Nanobody recognition of a helix and loop surface on a CdiI immunity protein

A surface that mixes hydrocarbon with charge poses a chemical problem: a binder must cover the nonpolar groups without stripping water from polar ones that it cannot pair. The CdiI immunity protein domain-containing protein from Methylocaldum presented such a site, with aliphatic and aromatic side chains lying among aspartates, serines and histidines. All structures and binding effects described here were computed and would need confirmation by experiment.

Target sequence: MMSSFPHLDSFIHIYFGQDFDLIADNMEDLVADFARSSSPDDIRALRADIARFFQQADVESAFKQVYENDIDPHAWHHTADSFLRRVDFLLSNNNP

Starting nanobody sequence: QVQLVESGGGLVQAGGSLRLSCAASGYTDSIFVSGWYRQAPGKERELVAGITLALQLKYYADSVKGRFTISRDNAKNTVYLQMNSLKPEDTAVYYCAARVLSYGSQSYWGQGTQVTVSS

Backbone model:
């Protein structure tokens, strides 16, 4: 099945893929790095994927099912819900 | 669409130094994160060091902290790994990897360069 959230998939793979999940101490720096390297269109597409992800009935289960091999949000002191909301908030503050 | 070529490996005495280079070519504007991995015989590949493109955020495995330094020369599209105070345990094939922003979440790998540290 093709991914329904291709921009979210890419963001998580780049910064949180299982081999690379230790690269930074805080999410603010990772989102800033992504935003600095991305076009406004790519940022908007990532935020749209996050918004669509929240339309699912059980965000925690859906996130675990798709991304369990890439990231455990609890290692970052988050639930899937709070992780995604934090990323979206940070993207809004870095979007030129 | 991205090609990575490692260089700088070789044989060195314990306590010595080597500098590995990873030259990127092709569609290099898509690279967001680069890293060095290593694999010793009979062991699984492990991440050694990583660096992000824009802010140059850096990661080091505990086993190499204080001895290895990762850096990037943006003008040359080249990532370096300066390896000091080398130990026989650092003996491995070292691979450069890049993670790119693309549909399908692709990573690219170099061919590897052998580092051998003799005691």
């Amino acid at each position: 099945m093709m991914s329904s959230f291709p921009h979210l998939d890419s963001f998580i793979h780049i910064y949180f893929g299982q081999d690379f999940d230790l690269i930074a101490d805080n999410m603010e720096d990772l989102v800033a790095d992504f935003a600095r390297s991305s076009s406004p269109d790519d940022i908007r597409a990532l935020r749209a994927d996050i918004a669509r992800f929240f339309q699912q009935a059980d965000v925690e289960s859906a996130f675990k099912q798709v991304y369990e091999n890439d990231i455990d949000p609890h290692a970052w002191h988050h639930t899937a819900d709070s992780f995604l909301r934090r990323v979206d908030f940070l993207l809004s503050n870095n979007n030129p | 669409q991205v090609q990575l070529v490692e260089s700088g490996g070789g044989l060195v005495q314990a306590g010595g130094s080597l500098r590995l280079s990873c030259a990127a070519s092709g569609y290099t504007d898509s690279i967001f994160v680069s890293g060095w991995y290593r694999q010793a015989p009979g062991k699984e590949r492990e991440l050694v060091a990583g660096i992000t493109l824009a802010l140059q955020l850096k990661y080091y495995a505990d086993s190499v902290k204080g001895r290895f330094t990762i850096s990037r020369d943006n003008a040359k599209n080249t990532v370096y790994l300066q390896m000091n105070s080398l130990k026989p345990e650092d003996t491995a094939v070292y691979y450069c990897a890049a993670r790119v922003l693309s549909y399908g979440s692709q990573s690219y790998w170099g061919q590897g360069t052998q580092v051998t540290v003799s005691s």

Numbering runs sequentially along each chain, without an antibody numbering scheme, and substitutions always refer to the nanobody. In the starting model, F32 and V33 of CDR1 lay against target I14 and its neighbors. CDR2 covered target L22, I23 and the helix bearing D33, while CDR3 ran alongside target P6, S10 and H13. Each step modified the best design so far, called the template.

The first step introduced V33G+I51T+Y59W, and predicted affinity fell sharply. No reliable binding pose emerged. In the template, V33 had covered target I14, Y15 and F20, and Y59 of CDR2 had rested on target L22 and I23, whereas I51 made no consistent contact. Glycine may have left a cavity, but the substitutions could not be judged separately.

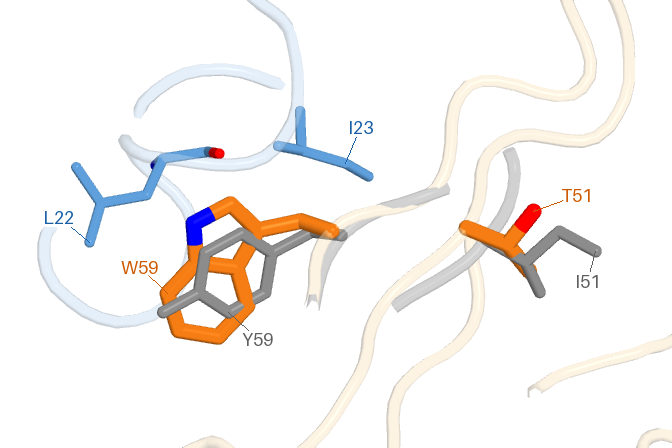
Y59W and I51T near target L22 and I23, with the variant laid onto the earlier pose, old side chains in gray, new ones in orange and target residues in blue. These views use one predicted model apiece and draw its polar contacts as dashes; the text counts only contacts that most of the models share.

F32S+L55E+S105P was computed to be strongly unfavorable, again leaving the pose uncertain. Serine removed a ring that had lain against target I14, F34 and S37. In CDR2, glutamate replaced a leucine beside target A32 and D33, plausibly bringing like charges together. In CDR3, proline took the place of a serine whose backbone had hydrogen bonded to target H13.

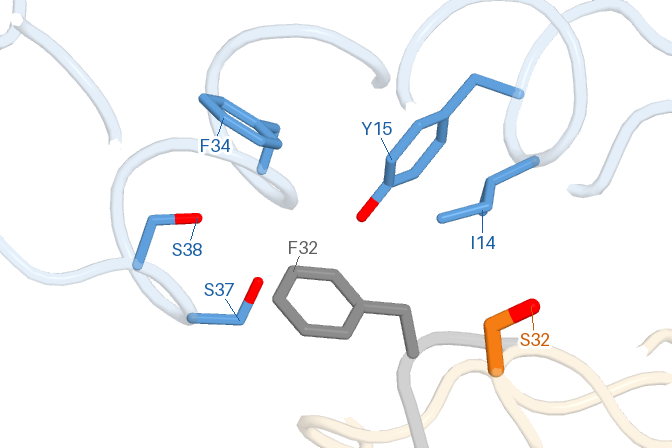
F32S with target I14, Y15, F34, S37 and S38.

With F32I+S34I+G35E, all in CDR1, predicted affinity decreased. I32 touched target I14 and Y15 but no longer F34 or S37, and nanobody I34 found no steady partner. E35 placed a carboxylate near target D19, a likely source of repulsion. Framework residue L47 also lost its contact with target F20.

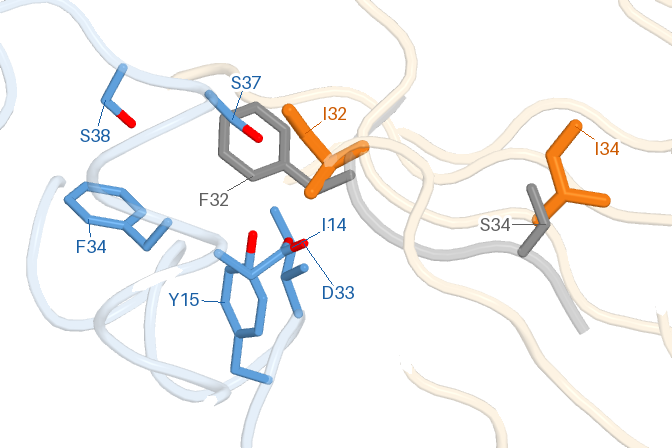
F32I and S34I near target I14, Y15, F34 and S37.

S34A+G50A+Y59F left predicted affinity essentially unchanged, and the template was retained. Neither alanine engaged the target consistently. F59 kept target I23 and exchanged L22 for A24 and L30, suggesting that the tyrosine hydroxyl was dispensable at this nonpolar patch.

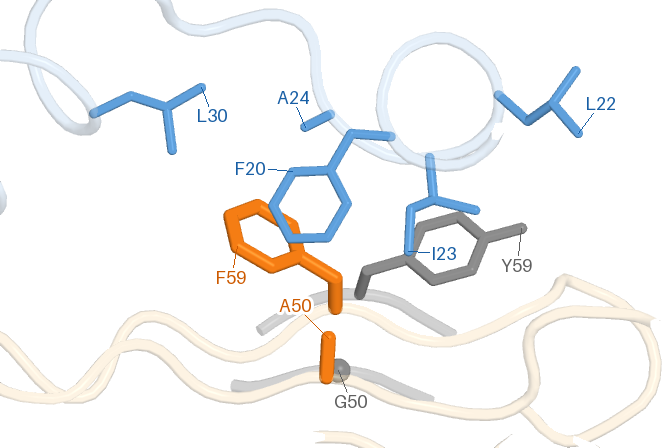
Y59F and G50A with target F20, L22, I23, A24 and L30.

The calculation strongly disfavored V33F+L57P+R99L and could not place the variant with confidence. R99 of CDR3 had hydrogen bonded to the backbone of target H13 while lying against I14, G17 and F20, and a leucine side chain cannot donate such a bond. Phenylalanine may have crowded position 33, and proline may have distorted CDR2 where L57 had met target D29 and L30.

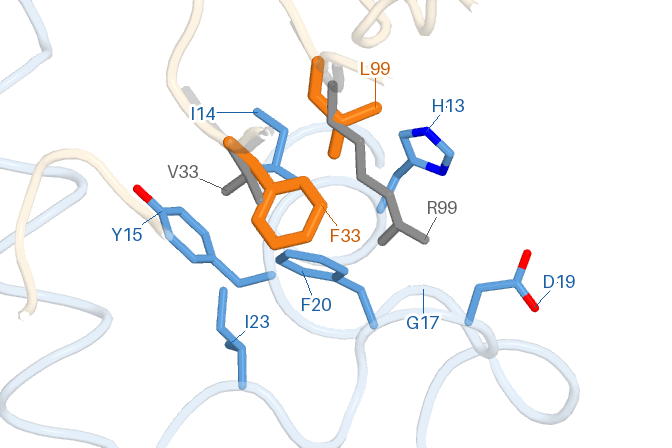
R99L and V33F, laid onto the earlier pose, near target H13, I14, Y15 and F20.

For V33H+T52Y+Q106N, predicted affinity dropped steeply. With no dependable pose, only the old contacts offered clues. T52 of CDR2 had touched target I23 and hydrogen bonded to D33, an arrangement that a long tyrosine was unlikely to reproduce. Histidine brought a polar ring to the hydrophobic contact at position 33, while Q106 had only grazed target H13.

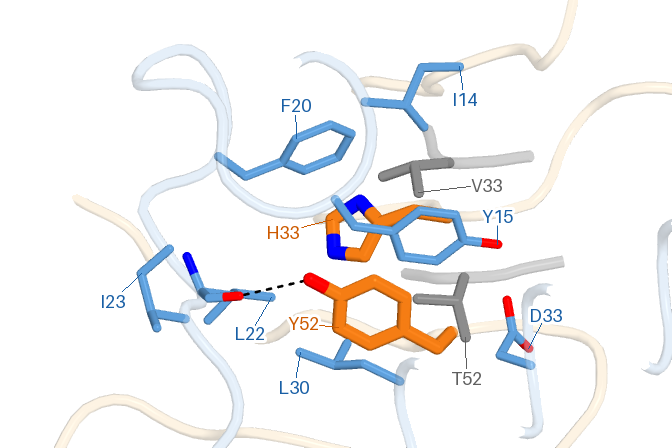
T52Y and V33H near target I14, Y15, F20, I23 and D33.

F32S+Y59E+R99P also produced a large fall in predicted affinity, and the complex was poorly defined. Together the substitutions removed both aromatic side chains that had covered target I14 and I23, along with the arginine that bonded to the target backbone. Any of these losses could have contributed.

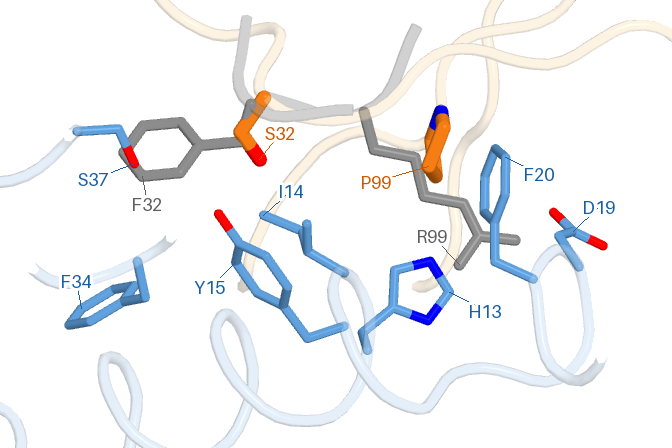
R99P and F32S near target H13, I14, F20, F34 and S37.

The next step, I51L+L57N+R99F, was heavily disfavored by the calculation and gave no credible pose. Asparagine made position 57 polar beside target L30. Phenylalanine offered nonpolar surface at position 99 but, like leucine and proline, no side-chain donor for the backbone of target H13.

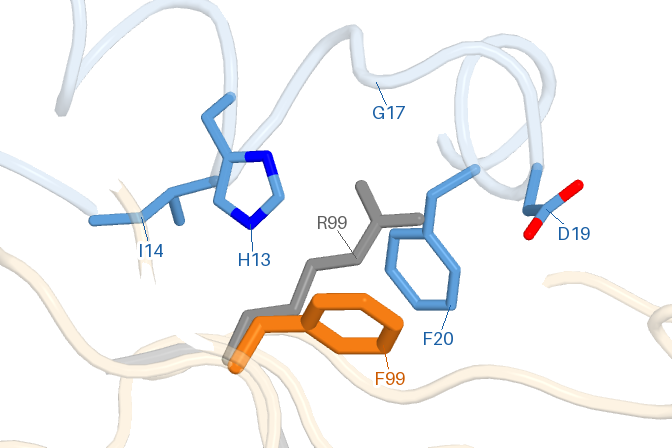
R99F, laid onto the earlier pose, with target H13, I14, G17, D19 and F20.

S34L+S102Y+Y103P was computed to be about neutral and was not carried forward. In CDR3, Y102 kept the hydrogen bond to target S10, consistent with that bond being made through the nanobody backbone. P103 only brushed target P6, against which tyrosine had packed, so the aromatic ring appeared to contribute little.

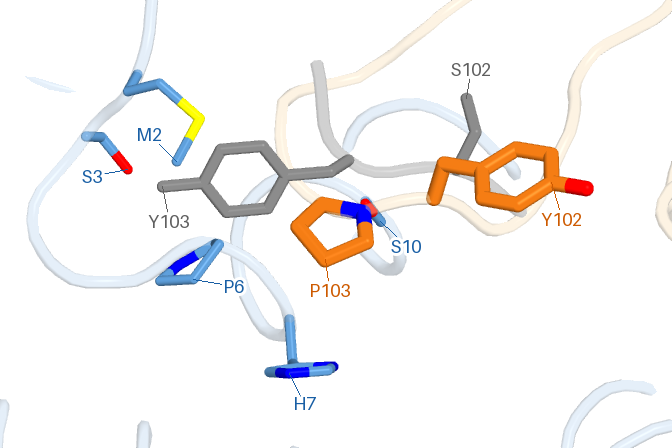
Y103P and S102Y near target P6, H7 and S10.

With F32K+A54G+Y103D, predicted affinity rose, and the variant became the template. K32 still lay against target I14 but now hydrogen bonded to S37, including its backbone, and to S38. Lysine plausibly suited this boundary because its hydrocarbon stem can cover a nonpolar group while its amine reaches oxygen atoms beyond. G54 gave up contact with target R36 but kept its backbone bond to D33, and D103 made only slight contact. New hydrogen bonds also joined framework Y37 to target D19 and R99 to the backbone of target Q18, so the gain could not be assigned to one substitution.

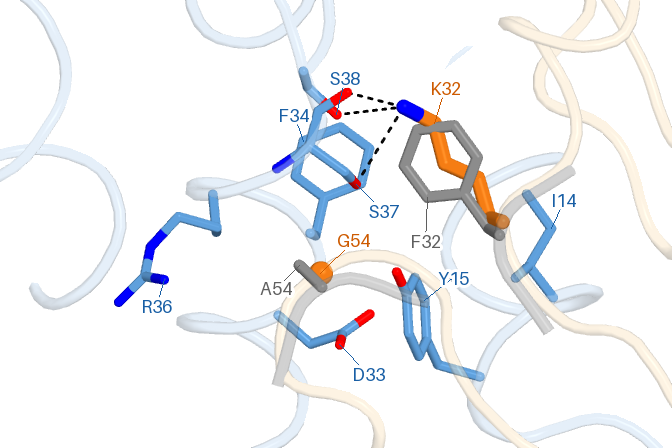
F32K and A54G near target I14, D33, R36, S37 and S38.

V33I+K58T+S102G increased predicted affinity further, and all three were kept. V33 had lost touch with target Y15 in the previous step. The slightly larger isoleucine restored that contact while retaining I14 and F20, and K32 now reached target Y15 as well. T58 remained at the margin, and G102 preserved the backbone bond to target S10. Better filling at position 33 was therefore the most evident explanation, though it was not tested alone.

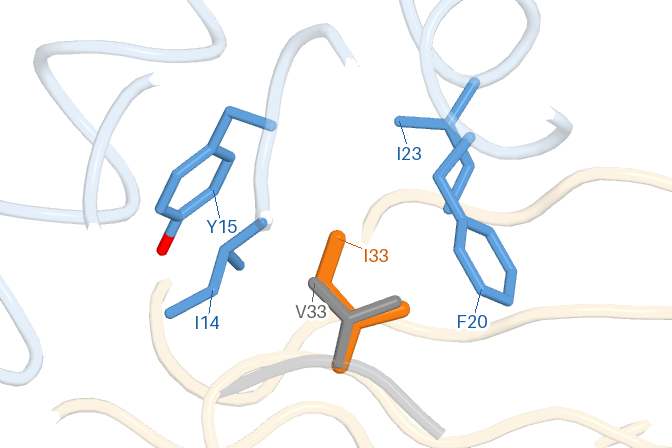
V33I with target I14, Y15, F20 and I23.

Predicted affinity fell substantially with T52K+Y59W+S105T, for which no trustworthy pose was found. Lysine might have seemed a match for target D33, but it replaced a compact threonine already bonded to that residue and fitted against I23. Crowding by K52 or W59 was possible, and the effect of T105 beside target H13 was unresolved.

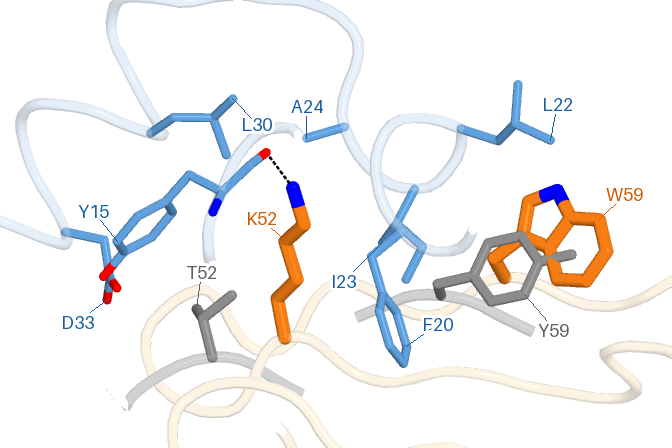
T52K and Y59W near target L22, I23, L30 and D33.

V100T+L101F+S105P, all in CDR3, was computed to be favorable and supplied the new template. L101 had touched target I14, F34 and D42. Phenylalanine kept these and added H7, S10 and F11, apparently filling the space between them more completely. T100 gained a backbone hydrogen bond to target S10, and P105 lay against D9 as well as H13. S105P had also appeared in the second step, a reminder that a combination's outcome need not apply to each member.

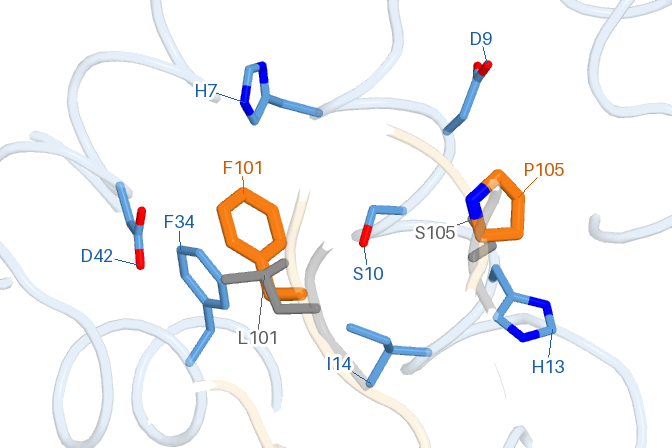
L101F and S105P near target H7, D9, H13, I14, F34 and D42.

G54A+L55V+Q106Y lowered predicted affinity. A54 added contact with target D33, R36 and S37, V55 kept the partners of leucine, and Y106 spread over target D9, S10 and H13. However, P105 lost its packing, and a backbone hydrogen bond between nanobody G104 and target P6 disappeared. The tyrosine may have displaced the loop that held these interactions.

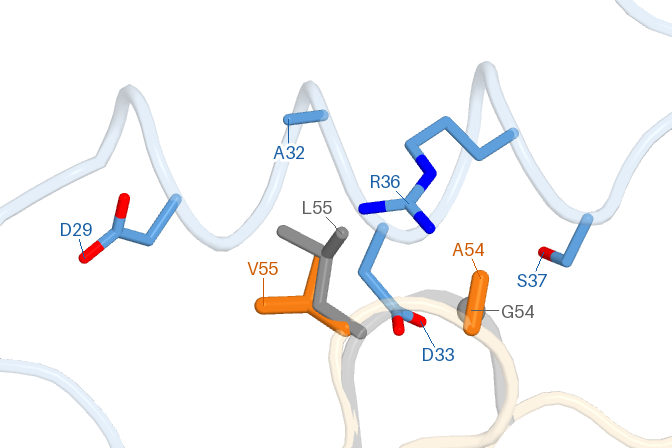
L55V and G54A with target D29, A32, D33, R36 and S37.

The calculation disfavored T52N+L57R+R99F. R57 formed a salt bridge with target D29, but no longer touched I23, and N52 lacked threonine's hydrogen bond to target D33. F99 retained target F20 while losing I14 and the bonds to the H13 and Q18 backbone. An added ion pair apparently could not offset these losses.

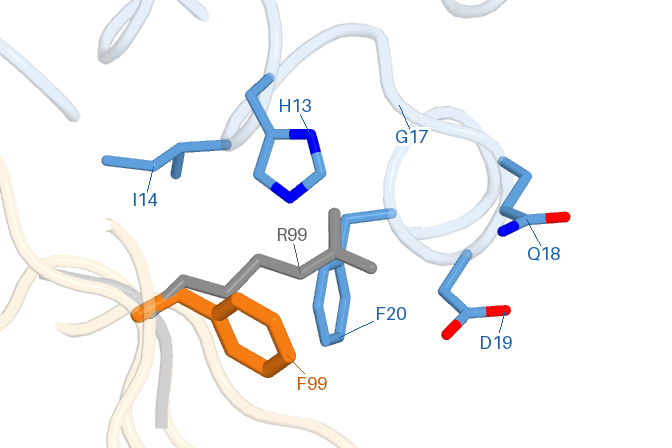
R99F with target H13, I14, G17, Q18, D19 and F20.

I33Y+R99F+P105G was likewise computed to be unfavorable. Y33 touched target F20 and I23 but missed I14 and Y15, suggesting a poorer fit than isoleucine. F99 again forfeited the arginine's hydrogen bonds, and G105 scarcely met target D9 and H13, which proline had covered.

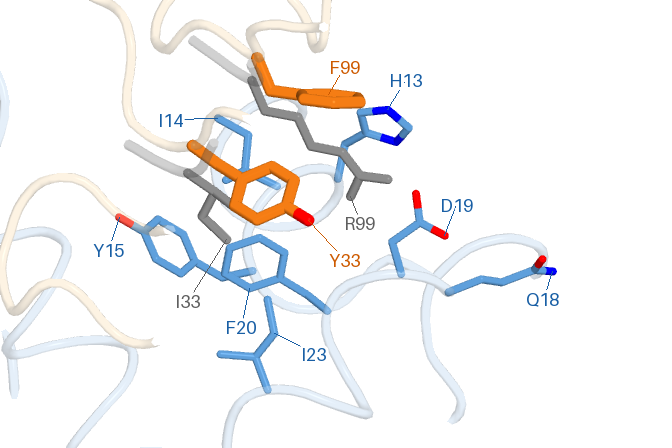
R99F and I33Y near target H13, I14, Y15, Q18, F20 and I23.

With I33L+G54K+F101Q, predicted affinity decreased markedly. Q101 made only glancing contacts where the phenyl ring had been closely surrounded, probably because a flexible polar amide suited that largely hydrophobic space poorly. L33 lost target Y15 and I23 despite having the same size as isoleucine. K54 kept its backbone bond to target D33 but lay against R36, another positively charged residue.

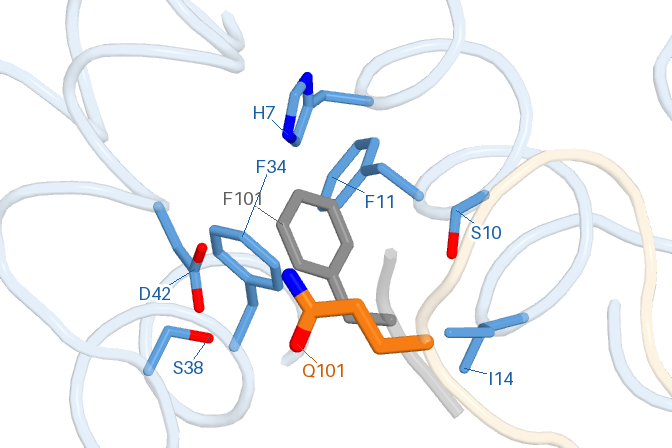
F101Q with target H7, S10, F11, I14, F34, S38 and D42.

T52V+G54S+L55I was strongly disfavored by the calculation. V52 preserved threonine's shape and packing but had no hydroxyl to bond to target D33. S54 and I55 kept their backbone bonds to that aspartate, with I55 shifting from target A32 toward D29. In CDR3, G104 lost its bond to target P6 and P105 its contact with D9. These changes only partly explained so large a decline.

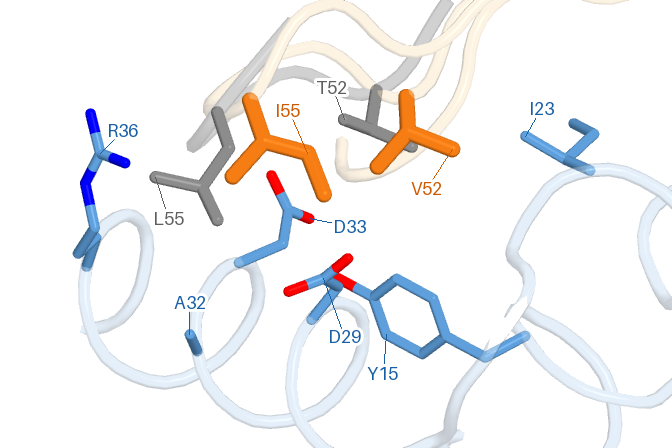
L55I and T52V near target I23, D29, A32, D33 and R36.

The best design overall thus carried F32K+V33I+A54G+K58T+V100T+L101F+S102G+Y103D+S105P. Its predicted affinity was far higher than that of the starting nanobody, and its interface was modelled with confidence.

Final nanobody sequence: QVQLVESGGGLVQAGGSLRLSCAASGYTDSIKISGWYRQAPGKERELVAGITLGLQLTYYADSVKGRFTISRDNAKNTVYLQMNSLKPEDTAVYYCAARTFGDGPQSYWGQGTQVTVSS

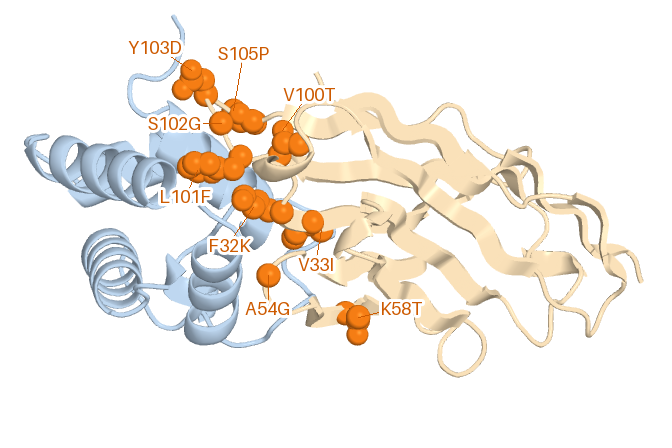
The whole final complex, with the target in pale blue, the nanobody in pale orange and side chains that differ from the start as orange spheres.

Although no substitution was tested alone, the predictions favored a closely fitted hydrophobic center. Isoleucine at nanobody position 33 covered target I14, Y15, F20 and I23, and phenylalanine at 101 sat among target H7, F11, I14 and F34. Leucines at 55 and 57 and tyrosine at 59 extended the packing through CDR2, where phenylalanine at 59 appeared tolerable.

Around this center, the calculations preferred well-placed hydrogen-bond donors: lysine at 32 for target S37 and S38, threonine at 52 for target D33, arginine at 99 for the backbone of target H13 and Q18, and framework Y37 for target D19. Glycine at 54 and proline at 105 accompanied gains, with backbone bonds securing CDR2 to target D33 and CDR3 to target P6 and S10.

The predictions argued against replacing R99 or T52, putting glycine or a ring at 33, making 101 polar, or placing acidic side chains beside target D19 and D33. Added contacts were not favored when they came at the expense of existing hydrogen bonds and close packing.